A tryptophan, one helical turn beyond a histidine and a lysine, was the landmark of this site on the putative cation transport regulator ChaB. Around it lay nonpolar side chains, scattered acids and an aspartate-rich loop. The binder was an antibody Fv. All structures and changes in binding described here came from computational prediction, and none was measured at the bench.

Target sequence: MPYKDNASLPDAVQHVLPEHAQAIYREAFNHAWEEYKHASDRRGDQGREETAHKVAWSAVKQTYKKGDDDKWHPK

Starting Fv: VH: EVKLQQSGAELARPGTSVKLSCKASGYTFTSNDMQWIKQRPGQGLEWIGAVPPSSGSVRFSQKFKGKATLTADKSSSTAYMQLSSLSSEDSAVYFCARGGPPEEIYFLGYLDYWGQGTSVTVSA VL: DIVMTQSQKFMSTSIGDRVSITCKASQNVDLLLAWYQQKPGQSPKLLIYSRTKRHTGVPDRFIGSESGTDFTLTISNMQSEDLADYFCQQRHKSPYAFGAGTKLELK

Co-folded model of the target and the binder:
């Protein structure tokens, strides 16, 4: 399910990502959600949602890294 | 082989404090957060909060803010919960359970291993 | 806060039956829905995560499914060791609320 704003992201994502990284996550998720809409037919939306979350984290990891404070910071 | 070993039963008087422990083994303690859950008879399970051992940056259910203090000691691989200003409503079994990091939430089951529980009884 | 409602506190069943335990979320919980089993005197054990995925070692007879915000744990071919309390939990928004639980009993 696409995310309308950063506040709609899972708590765990919001807790660890700064606002700009949350925007990257959300935009990558929403784009992947649309790309995988047909691949989910046999398994409902689980495969689609899981894939979109993986893509979203991959997008964040391109420019952010996890710090010793368990929060994500620009590389 | 993951094991969470909790401290023994507590008998306490109203208005006092107790500190519960949860010793982890079989995994890298800092790779997961530790979560705490309350279970009163007939009341089901209540999520209290979570502590990541690396940062100590706790999250709480609003109901338990000011009641529970969550800490972790990396050197002993032990998580702690202190309950303050005890009342009869605090009488329950308290569980620790291992949570996963946010980037792996969809691969790793959240709360995949639980301690055996610690009974706290508050009586006058 | 997200409320998780398990409307059936008790369910009577027989060995070999197909039994379904329901859980309703008050709002969207994303993939972040799990089921736990708790036997008397024991701590809870994770059964299902991400709405439908079985945790390691969980028998194939445990099946998670969903429709919108309505979630179902189905036990096909119920066994004696399946007599327990079952809890749903959401982890989308803090506090990570549990349902009140459903106890399976023999008829």
């Amino acid at each position: 399910m696409p995310y309308k704003d950063n506040a709609s992201l899972p708590d765990a994502v919001q807790h660890v990502l700064p606002e700009h990284a949350q925007a990257i996550y959300r935009e990558a998720f929403n784009h992947a959600w649309e790309e995988y809409k047909h691949a989910s037919d046999r398994r409902g939306d689980q495969g689609r949602e899981e894939t979109a979350h993986k893509v979203a984290w991959s997008a964040v990891k391109q420019t952010y890294k996890k710090g010793d404070d368990d929060k994500w910071h620009p590389k | 082989e993951v094991k969470l070993q909790q401290s023994g039963a507590e008998l306490a008087r109203p208005g006092t404090s107790v500190k519960l422990s949860c010793k982890a083994s079989g995994y890298t303690f800092t790779s997961n957060d530790m979560q705490w859950i309350k279970q009163r008879p007939g009341q089901g399970l209540e999520w209290i909060g979570a502590v990541p051992p690396s940062s100590g940056s706790v999250r709480f259910s609003q109901k338990f803010k000011g009641k529970a203090t969550l800490t972790a000691d990396k050197s002993s691989s032990t998580a702690y919960m202190q309950l303050s200003s005890l009342s009869s409503e605090d009488s329950a079994v308290y569980f620790c359970a291992r949570g996963g990091p946010p980037e792996e939430i969809y691969f790793l089951g959240y709360l995949d291993y639980w301690g055996q529980g610690t009974s706290v009884t508050v009586s006058a | 806060d997200i409320v998780m409602t398990q409307s059936q506190k008790f369910m009577s069943t027989s060995i070999g039956d197909r039994v379904s335990i329901t859980c309703k979320a008050s709002q969207n919980v994303d993939l972040l829905l799990a089921w736990y089993q708790q036997k008397p005197g024991q701590s809870p054990k994770l059964l299902i995560y991400s709405r439908t995925k079985r945790h390691t070692g969980v028998p194939d007879r445990f099946i998670g499914s969903e429709s919108g915000t309505d979630f179902t744990l189905t036990i096909s071919n119920m066994q004696s060791e399946d007599l327990a309390d079952y809890f749903c939990q959401q982890r989308h928004k803090s506090p990570y609320a549990f349902g009140a639980g459903t106890k399976l009993e023999l008829k």

Binder residues carry the prefix H: (heavy) or L: (light) and are numbered sequentially along each chain; residues without a prefix belong to the target. At the outset, CDR-H3 lay against the tryptophan, W57, and CDR-H2 reached D69 and D70, while the light chain spanned D11, E49 and E50. Each candidate was compared with the parent, the best design up to that point.

The first candidate combined L:L31F, L:R51Q and L:S94R, and predicted affinity fell sharply. In the parent, L:L31 of CDR-L1 had rested on E49 and E50, L:R51 of CDR-L2 had formed a salt bridge with E49, and L:S94 of CDR-L3 had hydrogen-bonded to D11 through its backbone. No reliable complex emerged, so the lost charge pair was only one possible cause.

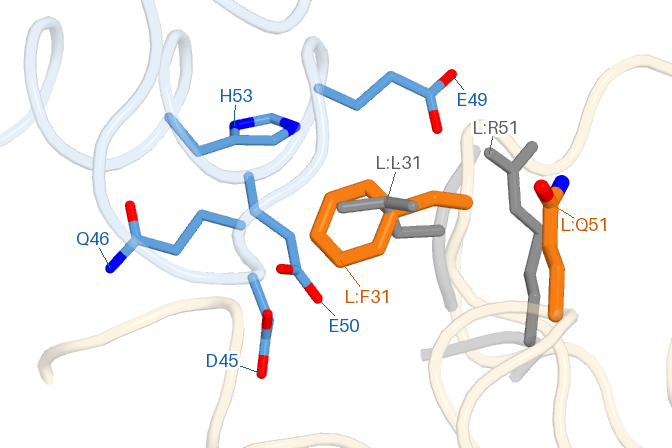
L:L31F and L:R51Q near E49 and E50, with old side chains in gray, new ones in orange and target residues in blue. Here and below, any dashes link polar atoms that lie close in one sampled model; only those that persist from model to model count as bonds in the text.

With H:E103Y and H:Y106T in CDR-H3, computed binding went far down. H:E103 had lain against W57 and W72 while pairing with K66, and H:Y106 had hydrogen-bonded to H53. The new pose was uncertain, but tyrosine lacked the charge and threonine probably lacked the reach.

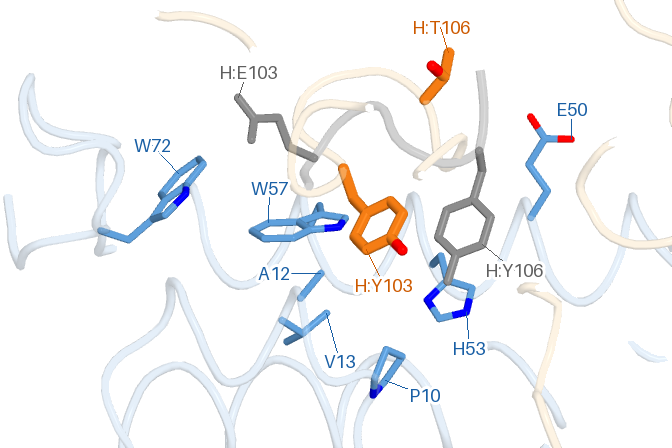
H:E103Y and H:Y106T with H53, W57 and W72.

L:L31K, L:R51G and L:T52E together lowered predicted affinity, and the Fv could not be placed with confidence. Lysine might have suited E49 and E50, but the arginine that paired with E49 was gone, and an acid had arrived nearby at a position that had only grazed Q46.

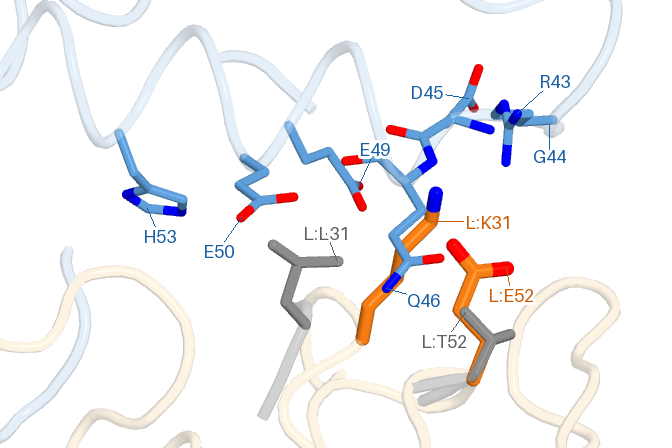
L:L31K and L:T52E, overlaid on the parent's pose, near Q46, E49 and E50.

Next came H:R59K, L:S50D and L:Y96D, and computed binding dropped steeply. H:R59 of CDR-H2 had leaned on H15, L:S50 had no steady partner, and L:Y96 had brushed D11 and A12. Two new carboxylates facing acidic parts of the target may have been repelled, though no trustworthy pose was available to show it.

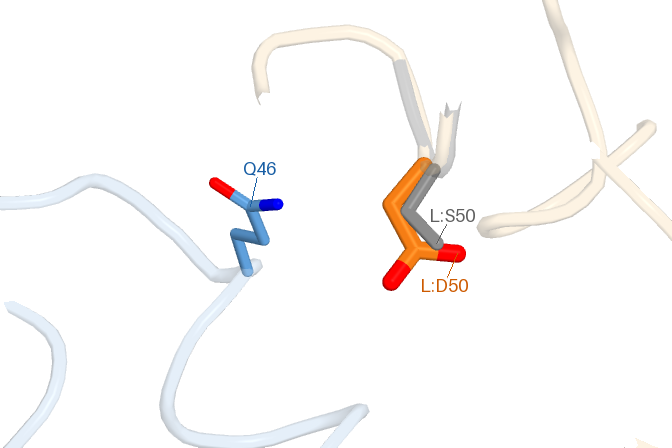
L:S50D, overlaid on the parent's pose, near Q46.

Predicted affinity rose with H:S54R, H:L108F and L:L31F. In CDR-H3, H:F108 reached V13 and H53, where leucine had made no lasting contact. L:F31 kept E49 and added M1 and W33, and H:R54 of CDR-H2 settled against D70 despite the like charge of nearby K66. The two rings plausibly buried more nonpolar surface, although no substitution could be credited alone. This candidate became the parent, showing that L:L31F was tolerated in different company.

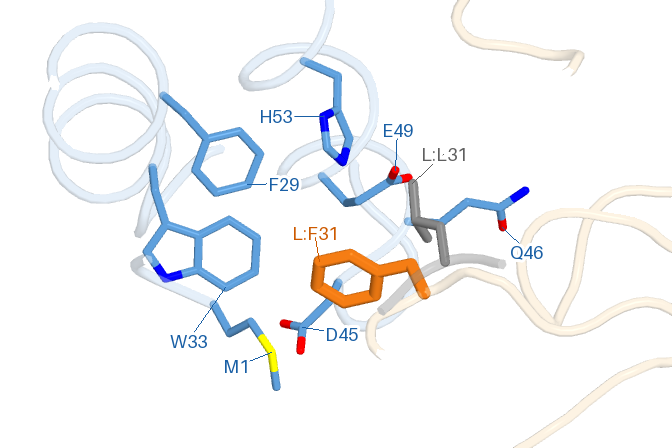
L:L31F among M1, F29, W33 and E49.

When H:S57D, H:P102A and H:E103D were introduced, computed binding went down. H:D57 gained a salt bridge with K71, but CDR-H3 loosened. H:P102 had fitted against A12, V16 and W57, whereas alanine only skimmed W57 and K66. Aspartate, one methylene shorter than glutamate, kept W72 but lost W57 and the K66 salt bridge.

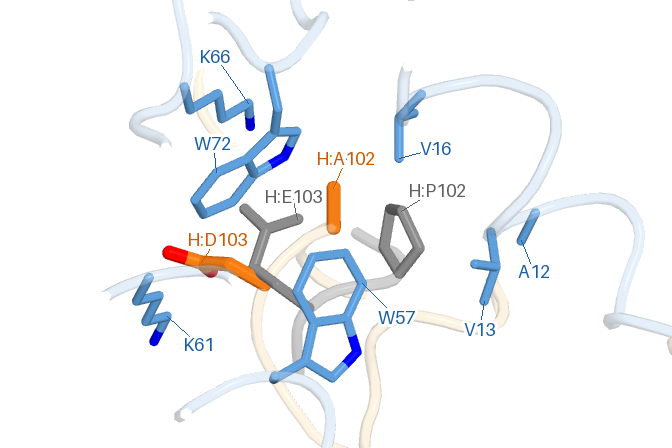
H:E103D and H:P102A with A12, V16, W57, K66 and W72.

H:R54G, H:R59K and L:F31G brought a large fall in predicted affinity. The glycines removed the side chains that had covered D70 and the M1, W33 and E49 patch, and lysine replaced the arginine on H15. Lost packing was a likely explanation, but no dependable pose was obtained.

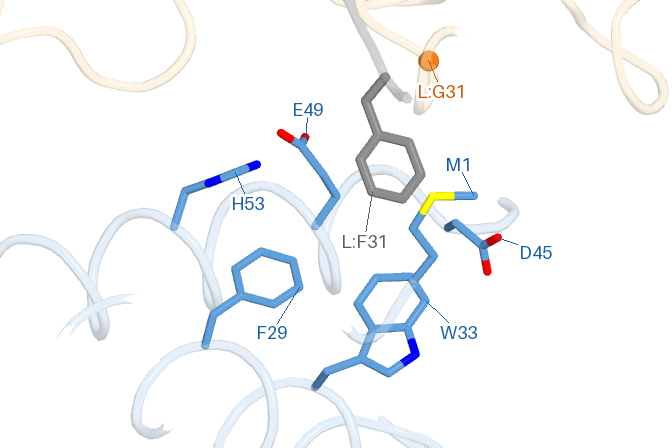
L:F31G, overlaid on the parent's pose, near M1, W33 and E49.

The pair H:R54Y and L:F31M reduced computed binding. Tyrosine spread along D68, D69 and D70, but offered these acids no positive charge. Methionine lay on E49 and E50, much as the original leucine had, and gave up M1 and W33. Either change could have accounted for the decline.

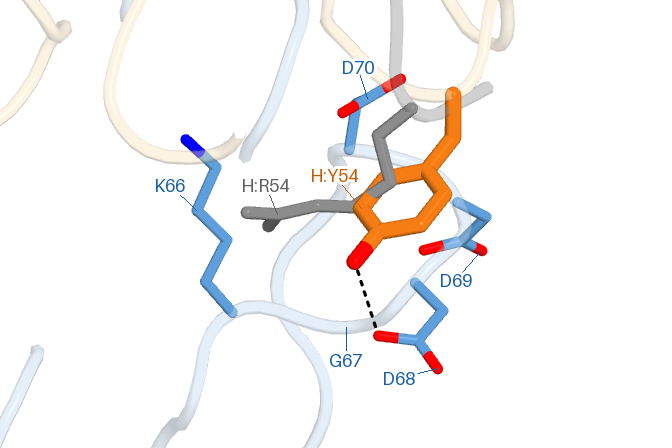
H:R54Y beside K66, D68, D69 and D70.

For H:P52F with L:K93R, predicted affinity rose. In CDR-H2, proline had hardly reached D70, whereas phenylalanine rested on both D70 and H15. In CDR-L3, the parent's lysine had only grazed D11, whereas arginine hydrogen-bonded to the backbone of A7 and L9, a role suited to the several donors of a guanidinium group. Both substitutions were carried forward.

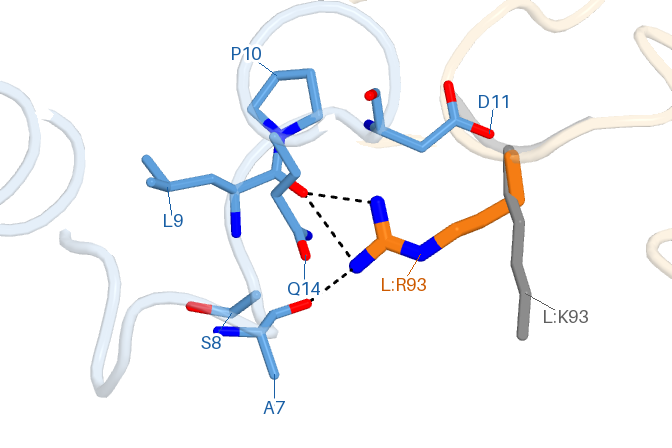
L:K93R beside A7, L9 and D11.

H:P102A and H:E103D were then tried without H:S57D, and computed binding again went down. Alanine lost the proline's hold on A12, V16 and W57, and aspartate made only glancing contacts, with no salt bridge to K66. The pair was thus unfavorable by itself, probably because both side chains were too small, though their shares remained unresolved.

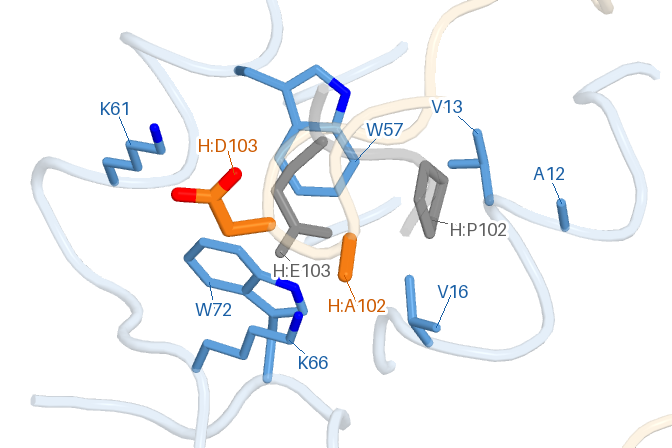
H:E103D and H:P102A with V16, W57, K66 and W72.

A candidate bearing H:S57D, H:E104S and H:I105N raised predicted affinity. This time H:D57 hydrogen-bonded to H15, which serine had scarcely touched. H:S104 bonded to H53 through its backbone, where glutamate had found no steady partner, and H:N105 kept K54 while releasing E50 and H53. H:P102 also gained V13 and a backbone hydrogen bond to H53, suggesting that CDR-H3 had seated more closely. All three entered the parent.

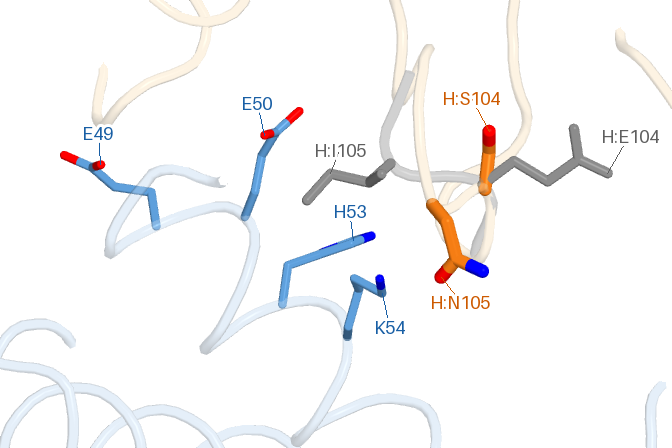
H:I105N and H:E104S near E50, H53 and K54.

Computed binding went down with H:R59S and L:F31L. Serine gave up the arginine's packing on H15 and its salt bridge with D11. L:Y96 also lost D11, although L:R93 now paired with it. Since L:L31 kept F29 and E49 and added W33, the contacts pointed more toward the missing arginine, without isolating it.

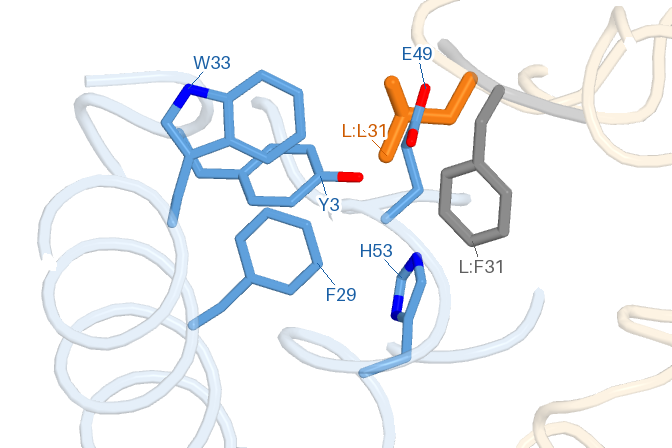
L:F31L among F29, W33 and E49.

H:E103Y combined with L:R93Q sent predicted affinity sharply down. Tyrosine touched K66 and D70 but forfeited the salt bridge and both tryptophans, and neighboring H:P102 lost A12, V13 and its bond to H53. Glutamine retained the backbone bond to L9 but not to A7. The damage appeared to center on CDR-H3.

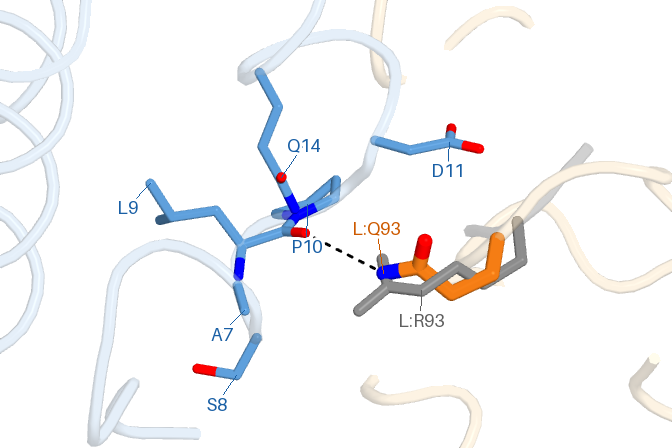
L:R93Q beside A7, L9 and D11.

With H:R54L, H:E103Q and L:S94K, computed binding fell. Leucine still covered D68 and D70 but could not keep the arginine's salt bridge with D70, while L:K94 preserved the backbone bond to D11. Glutamine hydrogen-bonded to K66 yet left W57 and W72, and H:P102 came away from A12, V13 and V16. Glutamate's length without its charge seemed insufficient to hold the loop in place.

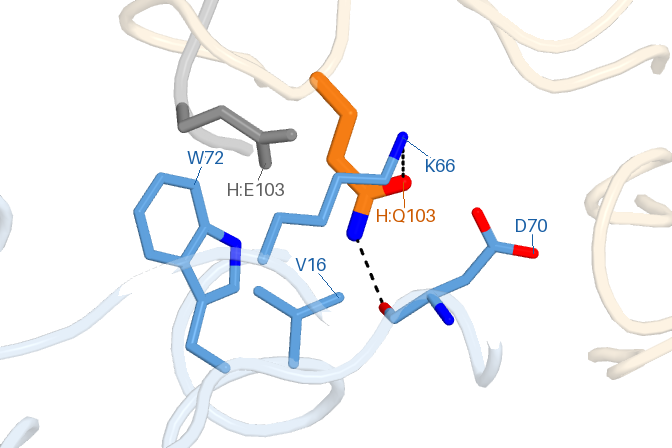
H:E103Q near K66, D70 and W72, with the parent overlaid on the new pose.

The single substitution H:Y110G in CDR-H3 increased predicted affinity and was kept. Neither residue made steady contact with the target, so the effect was presumably indirect, perhaps a freer loop. H:F108 gained F29 and E49, and H:F52 gained V16, while H:R54 lost its packing on D68 and L:K53 its salt bridge with E50.

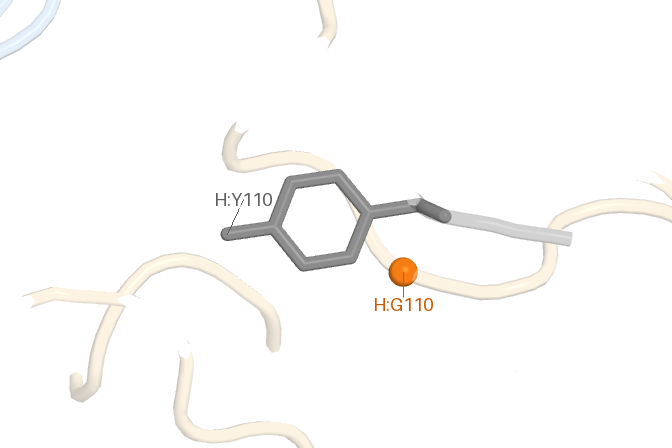
H:Y110G, with no target residue close enough to be drawn.

L:K53H in CDR-L2 left computed binding about level, and the parent was retained. A hydrogen bond to E49 replaced the lysine's salt bridge, suggesting that a polar partner sufficed there.

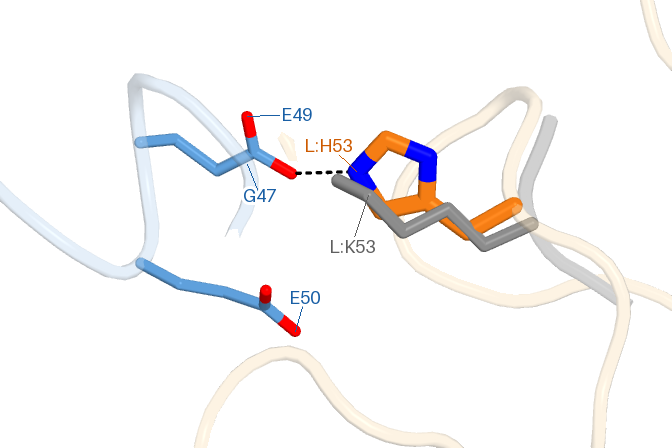
L:K53H near E49 and E50.

After L:S94A, predicted affinity was essentially unchanged, and the parent again stood. The hydrogen bond to D11 came from the backbone and survived, so the serine hydroxyl appeared dispensable.

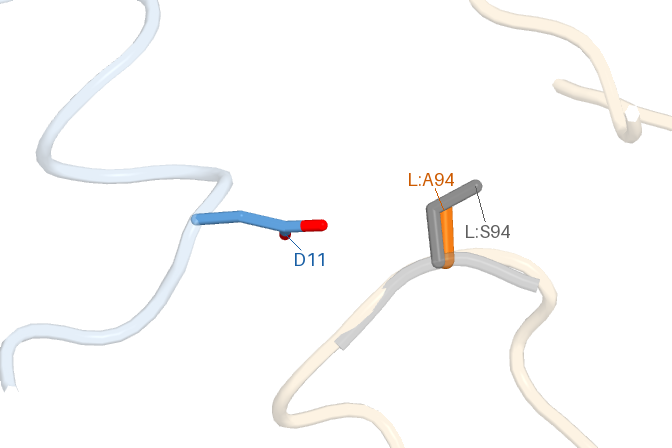
L:S94A beside D11.

The best design was therefore the H:Y110G candidate, which also carried H:P52F, H:S54R, H:S57D, H:E104S, H:I105N, H:L108F, L:L31F and L:K93R. Its computed binding was far above that of the starting Fv, and its interface was modelled with confidence.

Final Fv: VH: EVKLQQSGAELARPGTSVKLSCKASGYTFTSNDMQWIKQRPGQGLEWIGAVFPRSGDVRFSQKFKGKATLTADKSSSTAYMQLSSLSSEDSAVYFCARGGPPESNYFFGGLDYWGQGTSVTVSA VL: DIVMTQSQKFMSTSIGDRVSITCKASQNVDFLLAWYQQKPGQSPKLLIYSRTKRHTGVPDRFIGSESGTDFTLTISNMQSEDLADYFCQQRHRSPYAFGAGTKLELK

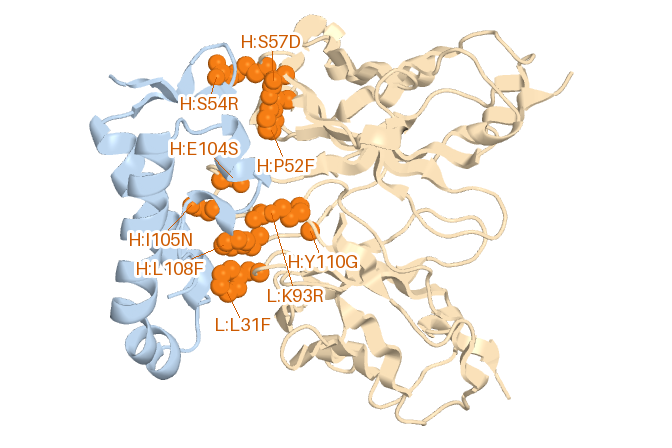
The whole final complex, with the target in pale blue, the binder in pale orange and side chains that differ from the start as orange spheres.

Above all, the predictions favored an intact CDR-H3 core: H:P102 against A12, V13, V16 and W57, and the long, charged H:E103 lying on W57 and W72 to reach K66. Small polar residues at H:104 and H:105 and glycine at H:110 suited the rest of the loop. Aromatic rings were preferred at H:108 and L:31, over the F29, W33, E49 and H53 patch, and at H:52, against V16 and D70. Arginines fitted H:54 by the aspartate loop, H:59 on H15 and L:93 by the backbone of A7 and L9, while aspartate at H:57 gave H15 a hydrogen-bond partner. L:53 and L:94 each tolerated a modest change.

The predictions disfavored candidates that shortened or neutralized H:E103, shrank H:P102, replaced those arginines or L:R51, or added light-chain acids near D11 and E49. Most of these preferences rested on substitutions made in groups; among the gains, only that of H:Y110G was isolated.